A binder for this BlaI/MecI/CopY family transcriptional regulator from Ruminococcus had to cover a long, largely helical surface of leucines and aromatic rings while also satisfying the charged side chains and exposed loop backbone around it. The candidate was a helical minibinder of 76 residues. None of its variants was made or tested, so all structures and binding outcomes here are computed predictions.

Target sequence: MIEYIKEAELRVMNIFWQNNDDGLTKGDVLQHCEKLKYPYKKDYVRNTVKRLEKRGFIKIVGTRKGGTRFAYVYKPLLSKADFWFSLADLNENEVKELITLCNDFLTNHT

Starting binder: MTKEEVKEKLGKQASQLLREADEMAKKKGKDWKAKEQIILIVVLEILVEKFGLDLTDDEITIIGYRILDEFAKEDQ

Backbone model:
């Protein structure tokens, strides 16, 4: 059984999936949230990144020096697809059935 | 159709599809209702891809959480 994923947590995961080449520090995530005009305060964003790491959704892959201090660099543990399908516990046939259901729905509404 | 009308229609249709997906899961002895949040987002991503809708990941996330909020209100 999986616990609830907060909207802020998913928005931060979207940031990681869109920017996964080099990974991101907490500061990088803050800059993306500000650019995207998300209404989250700086400490809330930092705590959200910490919770995602603690929950096992992202991992520390290195450090980056900014002046005299080091910041952890994070990457998502799973691709976006692997995240959703593994958390939903969907096997290949179930994915195909959902796609079929959506395609039938699209045919009736296009 | 405006982008706002597309989002509203998508939200209503995703809600209906989520109910149908749950019925499909029950036939297999699975309880996707316990994973409603995850299944809803999966359904939305499939619909956006198959329709070629110009919606960002953030817009999909917002739509999903609005649907979940509406379900929570109906359960009251």
């Amino acid at each position: 059984m999986i616990e609830y994923i907060k909207e802020a947590e998913l928005r931060v995961m979207n940031i990681f999936w869109q920017n996964n080449d080099d990974g991101l520090t907490k500061g990088d995530v803050l800059q993306h949230c500000e650019k995207l005009k998300y209404p989250y305060k700086k400490d809330y964003v930092r705590n959200t990144v910490k919770r995602l790491e603690k929950r096992g959704f992202i991992k520390i892959v290195g450090t980056r020096k900014g002046g005299t201090r080091f910041a952890y660099v994070y990457k998502p543990l799973l691709s976006k697809a692997d995240f959703w399908f593994s958390l939903a516990d969907l096997n290949e046939n179930e994915v195909k059935e959902l796609i079929t259901l959506c395609n039938d729905f699209l045919t009736n509404h296009t | 159709m405006t982008k706002e009308e597309v989002k509203e229609k998508l939200g209503k249709q995703a809600s209906q599809l989520l109910r149908e997906a749950d019925e499909m899961a029950k036939k297999k002895g699975k309880d996707w209702k316990a994973k409603e949040q995850i299944i809803l987002i999966v359904v939305l991503e499939i619909l956006v891809e198959k329709f070629g809708l110009d919606l960002t990941d953030d817009e999909i996330t917002i739509i999903g959480y609005r649907i979940l909020d509406e379900f929570a209100k109906e359960d009251q």

The binder's second helix lay across the hydrophobic surface, flanked by its first and third helices. Each variant was compared with the reference, meaning the best design up to that point, initially the starting binder.

The first variant put lysine in place of Leu47, a second-helix residue that rested against the target's Leu106. Its predicted interaction lost strength against the reference. No reliable model of the complex emerged, but a charged side chain was probably a poor partner for that leucine.

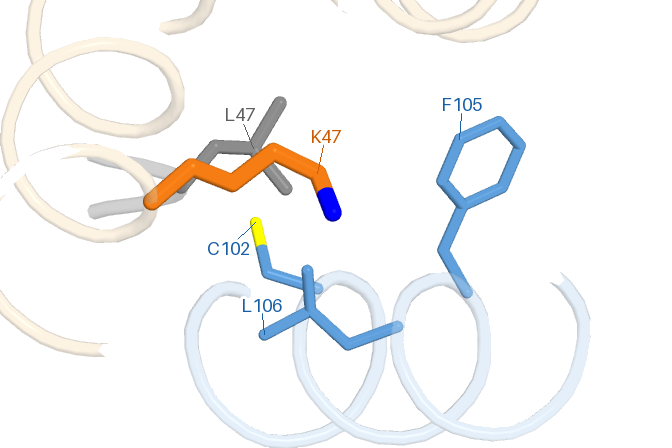
Lysine (orange) in place of Leu47 (gray), overlaid on the reference pose, with target residues Cys102, Phe105 and Leu106 in blue. In every panel, a dashed line is a polar contact in that particular model; only those that persist from model to model count as bonds in the text.

Leucine in place of Tyr65 changed the third helix, where the tyrosine lay along the target's Tyr4, Lys6 and Glu7 and hydrogen-bonded to the backbone of its Ile5. The computed effect on binding was a large reduction. The variant could not be placed with confidence; a shorter, branched side chain may have been unable to cover this stretch as a flat ring did.

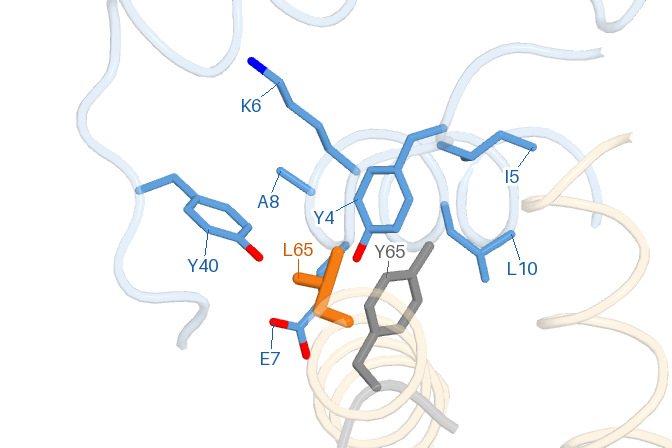
Leucine in place of Tyr65, overlaid on the reference pose near target Tyr4, Ile5, Lys6 and Glu7.

Histidine in place of Trp32 altered the start of the second helix, where the indole contacted the target's Leu90, Glu94 and Leu98. In the prediction, this appeared to impair binding severely. The new contacts were uncertain, though a smaller, more polar ring would presumably shield those leucines less well.

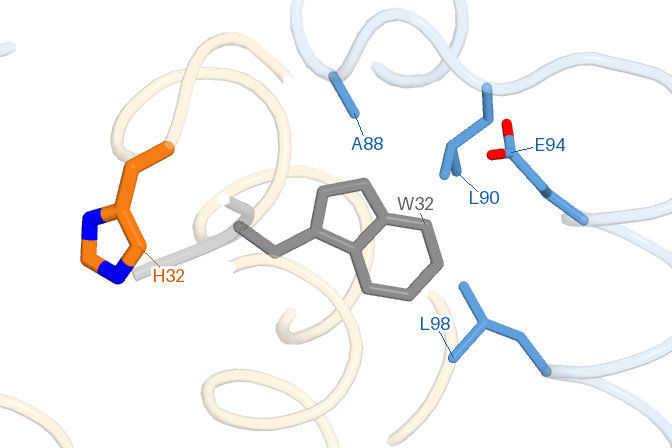
Histidine in place of Trp32, overlaid on the reference pose near target Leu90, Glu94 and Leu98.

Next came histidine in place of Ile39, a second-helix residue that only grazed the target's Ala88 and Leu90. Carrying it, the binder was predicted to bind far worse than the reference, and had no well-defined position on the target. Such light contacts did not explain the loss, though a polar ring may have disturbed the nonpolar packing nearby.

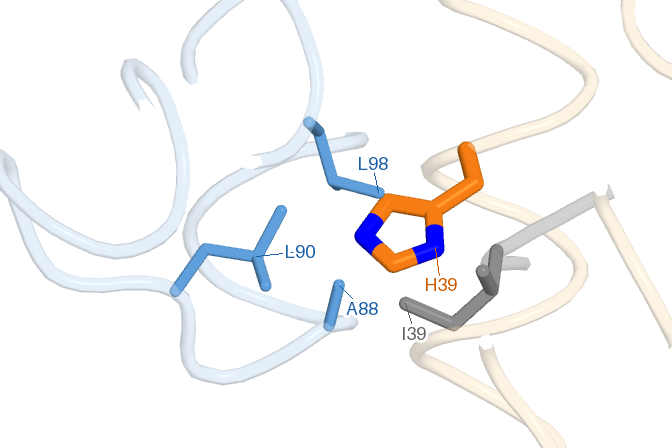
Histidine in place of Ile39, overlaid on the reference pose near target Ala88, Leu90 and Leu98.

Methionine in place of Gln37 changed a second-helix residue that lay against the target's Tyr4 and Ile5 and hydrogen-bonded to the latter's backbone. Introducing it sharply lowered the predicted affinity. There was no dependable structure to inspect, but methionine has similar reach without the amide, so the missing hydrogen bond was a plausible cause.

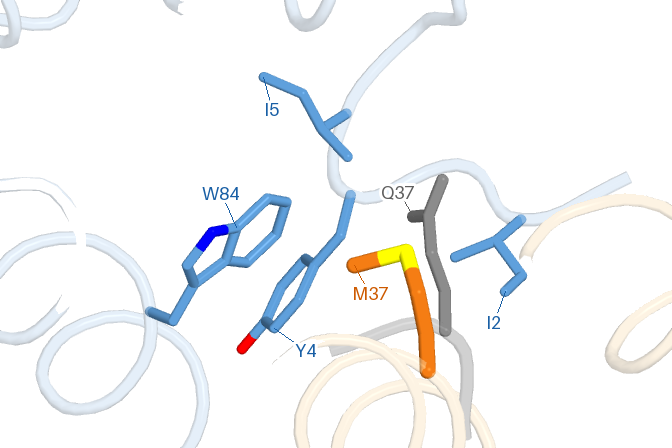
Methionine in place of Gln37, with target Ile2, Tyr4, Ile5 and Trp84.

Leucine in place of Val43 lengthened a second-helix side chain that just reached the target's Leu98. The variant's modelled grip loosened greatly, and its placement was unresolved. The sparse contact offered no clear reason, although the space may have been closely fitted to valine.

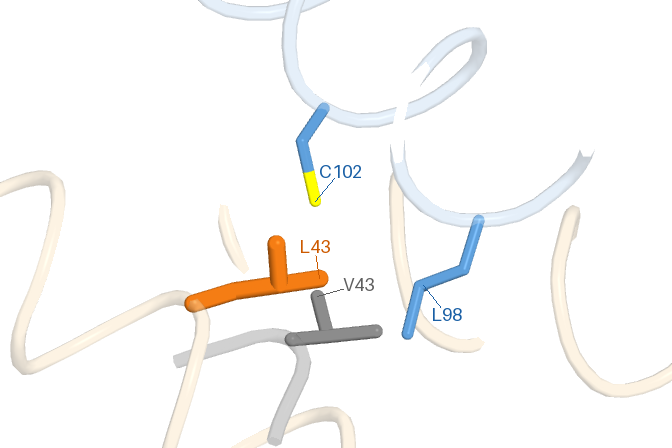
Leucine in place of Val43, with target Leu98 and Cys102.

A turn farther along, alanine in place of Ile46 shortened a side chain that sat against the target's Leu98 and Cys102. The predicted interaction lost much of its strength against the reference. No trustworthy complex resulted, but a lone methyl group would probably leave this nonpolar patch poorly covered.

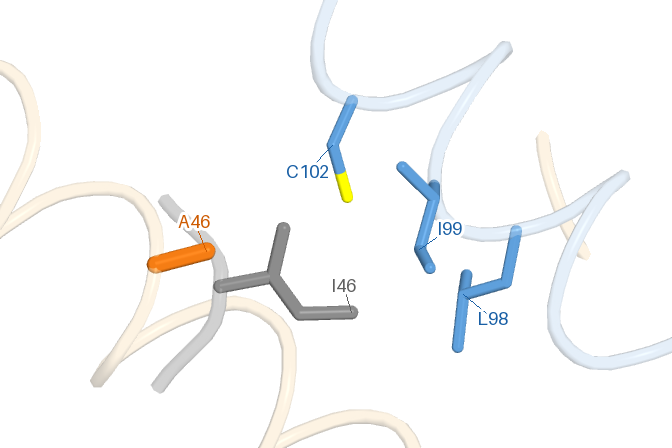
Alanine in place of Ile46, with target Leu98, Ile99 and Cys102.

Glutamine in place of Phe51 changed the end of the second helix, where the ring touched the target's Leu106. The computed effect on binding was an improvement, and this variant became the reference. Gln51 still met Leu106, while the binder's Lys30 gained packing against the target's Glu94. Glutamine may have suited this edge by offering its methylenes to the leucine and its amide to water, though the contacts did not settle the cause.

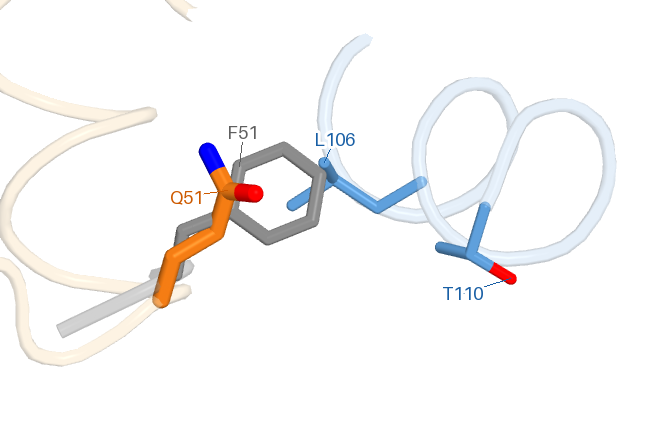
Glutamine in place of Phe51, with target Leu106 and Thr110.

With Gln51 retained, glycine in place of Lys28 removed a first-helix side chain that leaned on the target's Glu97 and formed a salt bridge with it. The mutation appeared to impair predicted binding greatly. The bound arrangement was uncertain; both the lost charge pair and glycine's tendency to destabilize helices could have contributed.

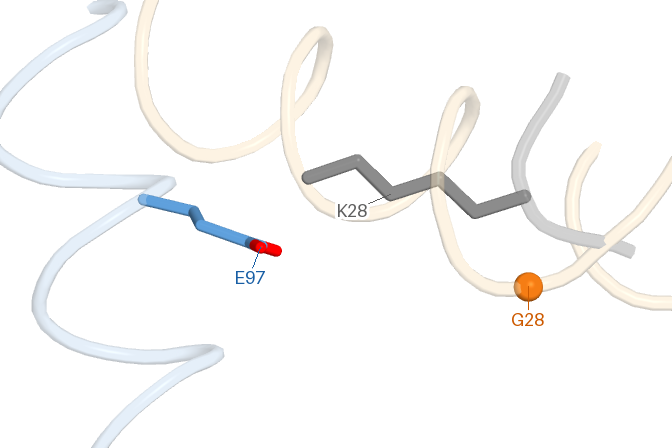
Glycine in place of Lys28, overlaid on the reference pose near target Glu97.

Serine in place of Tyr65 revisited the ring that, in this reference, contacted the target's Lys6 and Glu7 and hydrogen-bonded to its Ile5 backbone. Carrying serine, the binder was expected to bind far worse than the reference. No reliable contacts could be read, but a hydroxyl on so short a side chain probably supplied neither the reach nor the surface of the ring.

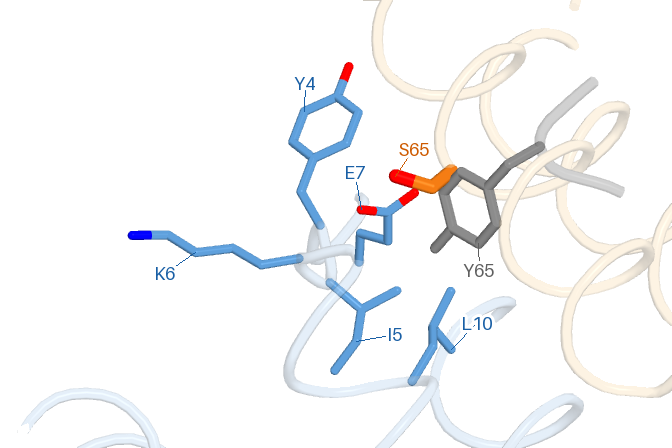
Serine in place of Tyr65, with target Ile5, Lys6, Glu7 and Leu10.

Tyrosine in place of Asp58 changed a third-helix residue that formed a salt bridge with the target's Arg11 and both touched and hydrogen-bonded to its Tyr38. Introducing it lowered the computed affinity by a wide margin and left no convincing bound model. A bulky, neutral ring was presumably a poor substitute for a compact carboxylate beside arginine.

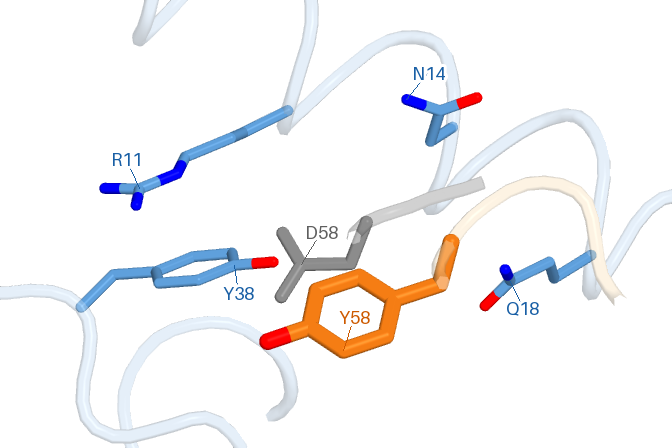
Tyrosine in place of Asp58, with target Arg11, Asn14, Gln18 and Tyr38.

Alanine in place of Val43 trimmed a side chain that now brushed the target's Leu98 and Cys102. The predicted grip loosened greatly. Ala43 only skimmed Cys102, and elsewhere the binder's Met24, Lys35 and Lys50 lost packing against the target's Leu101, Ala88 and Asn103, respectively. Since leucine had also fared badly, valine's size and shape may have helped set how the binder's helices sat on the target.

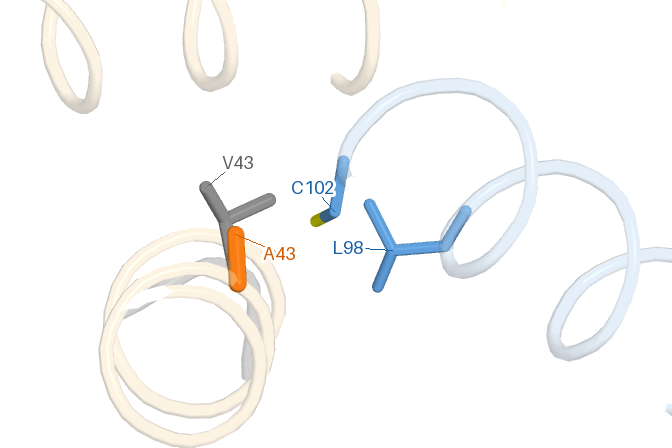
Alanine in place of Val43, with target Leu98 and Cys102.

Isoleucine in place of Val42 enlarged a mid-helix residue in contact with the target's Trp84 and Leu98. The modelled interaction gained strength over the reference, and the mutation was carried forward with Gln51. Ile42 met the target's Trp84 and Phe85, while the binder's Lys50 lost contact with the target's Asn103. The extra carbon may have filled space beside the aromatic rings in this particular background.

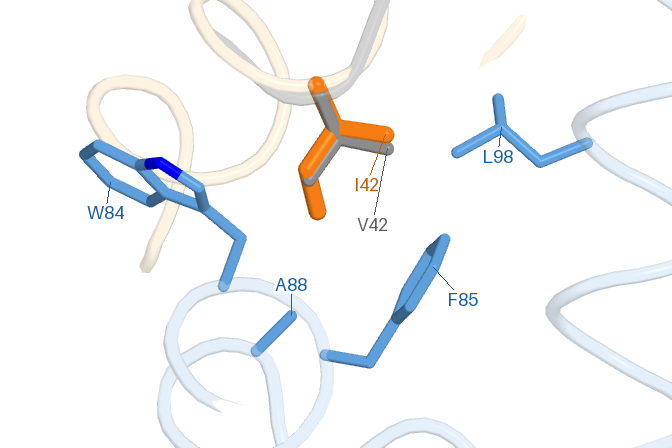
Isoleucine in place of Val42, with target Trp84, Phe85, Ala88 and Leu98.

Phenylalanine in place of Tyr65 removed the hydroxyl from a residue that hydrogen-bonded to the target's Ile5 backbone and lay against its Lys6, Glu7 and Leu10. The predicted effect on binding was about neutral, and the reference kept tyrosine. Phe65 stayed against Lys6 and Glu7 without the hydrogen bond or the Leu10 contact. Taken with the leucine and serine variants, this suggested that the aromatic ring mattered more than its hydroxyl.

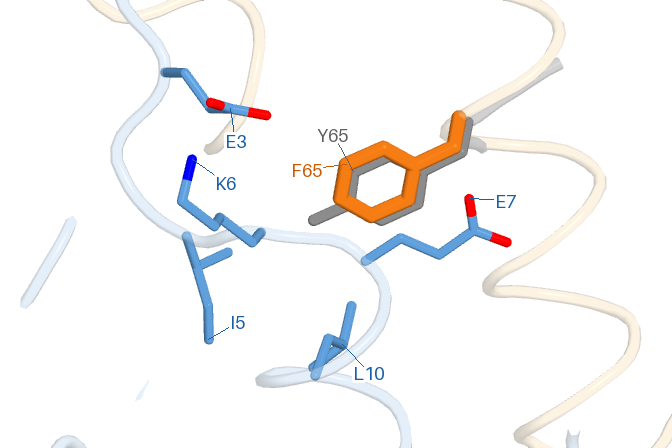
Phenylalanine in place of Tyr65, with target Ile5, Lys6, Glu7 and Leu10.

Phenylalanine in place of Ile41 changed a second-helix residue that abutted the target's Trp84. In the model, this appeared to improve binding greatly, and the variant became the reference. Phe41 kept the Trp84 contact and also reached the target's Leu10. The broader ring probably bridged these hydrophobic side chains, burying surface that isoleucine had left open.

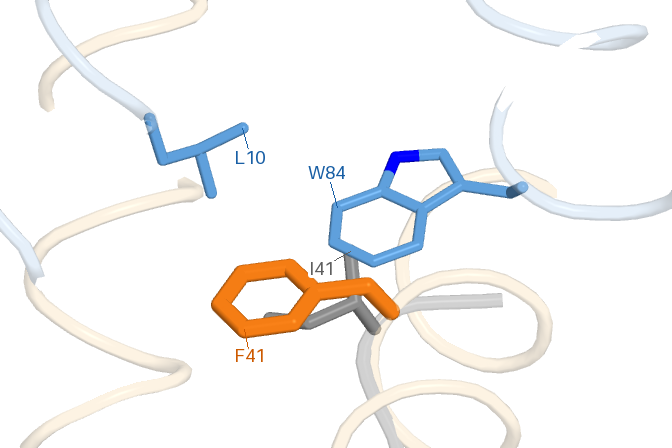
Phenylalanine in place of Ile41, with target Leu10 and Trp84.

Valine in place of Ile42 restored the starting residue beside the binder's new Phe41, where isoleucine touched the target's Trp84, Phe85 and Leu98. Carrying valine, the binder was predicted to bind much like the reference, so Ile42 stayed. Val42 still met Trp84 and Phe85, and the binder's Ile39, Glu45 and Ile46 gained packing against the target's Leu90, Trp84 and Phe85, respectively. With Phe41 present, these adjustments may have made the extra carbon dispensable.

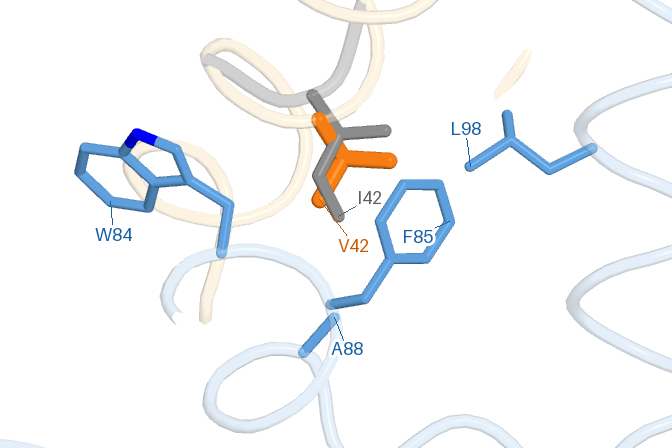
Valine in place of Ile42, with target Trp84, Phe85, Ala88 and Leu98.

Tyrosine in place of Leu47 put a ring where leucine had rested on the target's Leu106. Introducing it left the predicted affinity about the same, and leucine was kept. Tyr47 maintained the Leu106 contact. Given the lysine result, this position seemed to need nonpolar surface more than a particular shape.

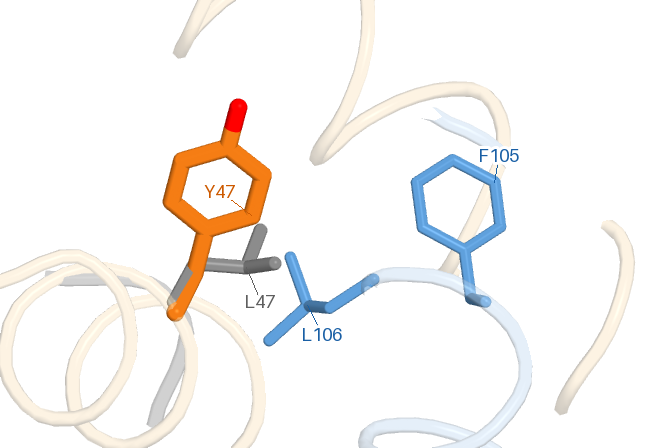
Tyrosine in place of Leu47, with target Phe105 and Leu106.

The best design overall carried phenylalanine in place of Ile41, isoleucine in place of Val42 and glutamine in place of Phe51. It was predicted to bind far better than the starting binder, with a confidently modelled interface.

Final binder: MTKEEVKEKLGKQASQLLREADEMAKKKGKDWKAKEQIILFIVLEILVEKQGLDLTDDEITIIGYRILDEFAKEDQ

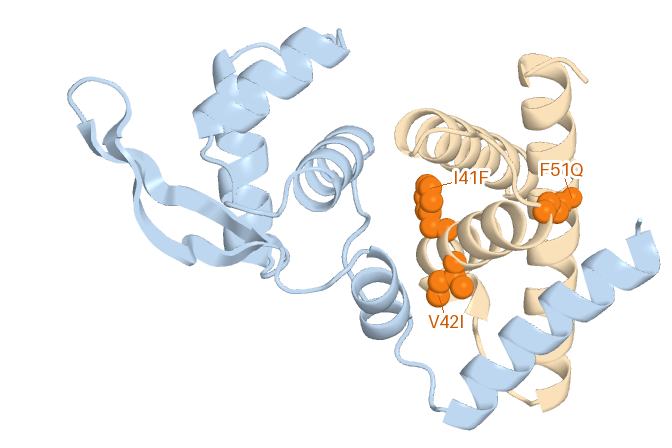
The final complex, with the target in pale blue, the binder in pale orange and the binder's Phe41, Ile42 and Gln51 side chains as orange spheres.

For this target, the predictions favored a hydrophobic second helix on the binder: an aromatic ring at 41 spanning the target's Leu10 and Trp84, isoleucine at 42 (or valine, once Phe41 was present), a substantial aliphatic side chain at 46, and tryptophan at 32 over the target's Leu90 and Leu98. The binder's Ile39 and Val43 were worth preserving despite their faint contacts. Its position 47 accepted leucine or tyrosine, and glutamine suited 51 better than phenylalanine.

Around that core, the predictions favored an aromatic ring at binder position 65 and well-matched polar partners: the binder's Gln37 for the target's Ile5 backbone, its Lys28 for the target's Glu97, and its Asp58 for the target's Arg11 and Tyr38. They argued against breaking those pairings and, on the binder, against histidine at 32 or 39, lysine at 47, shrinking 46, resizing 43 in either direction, or giving up the ring at 65.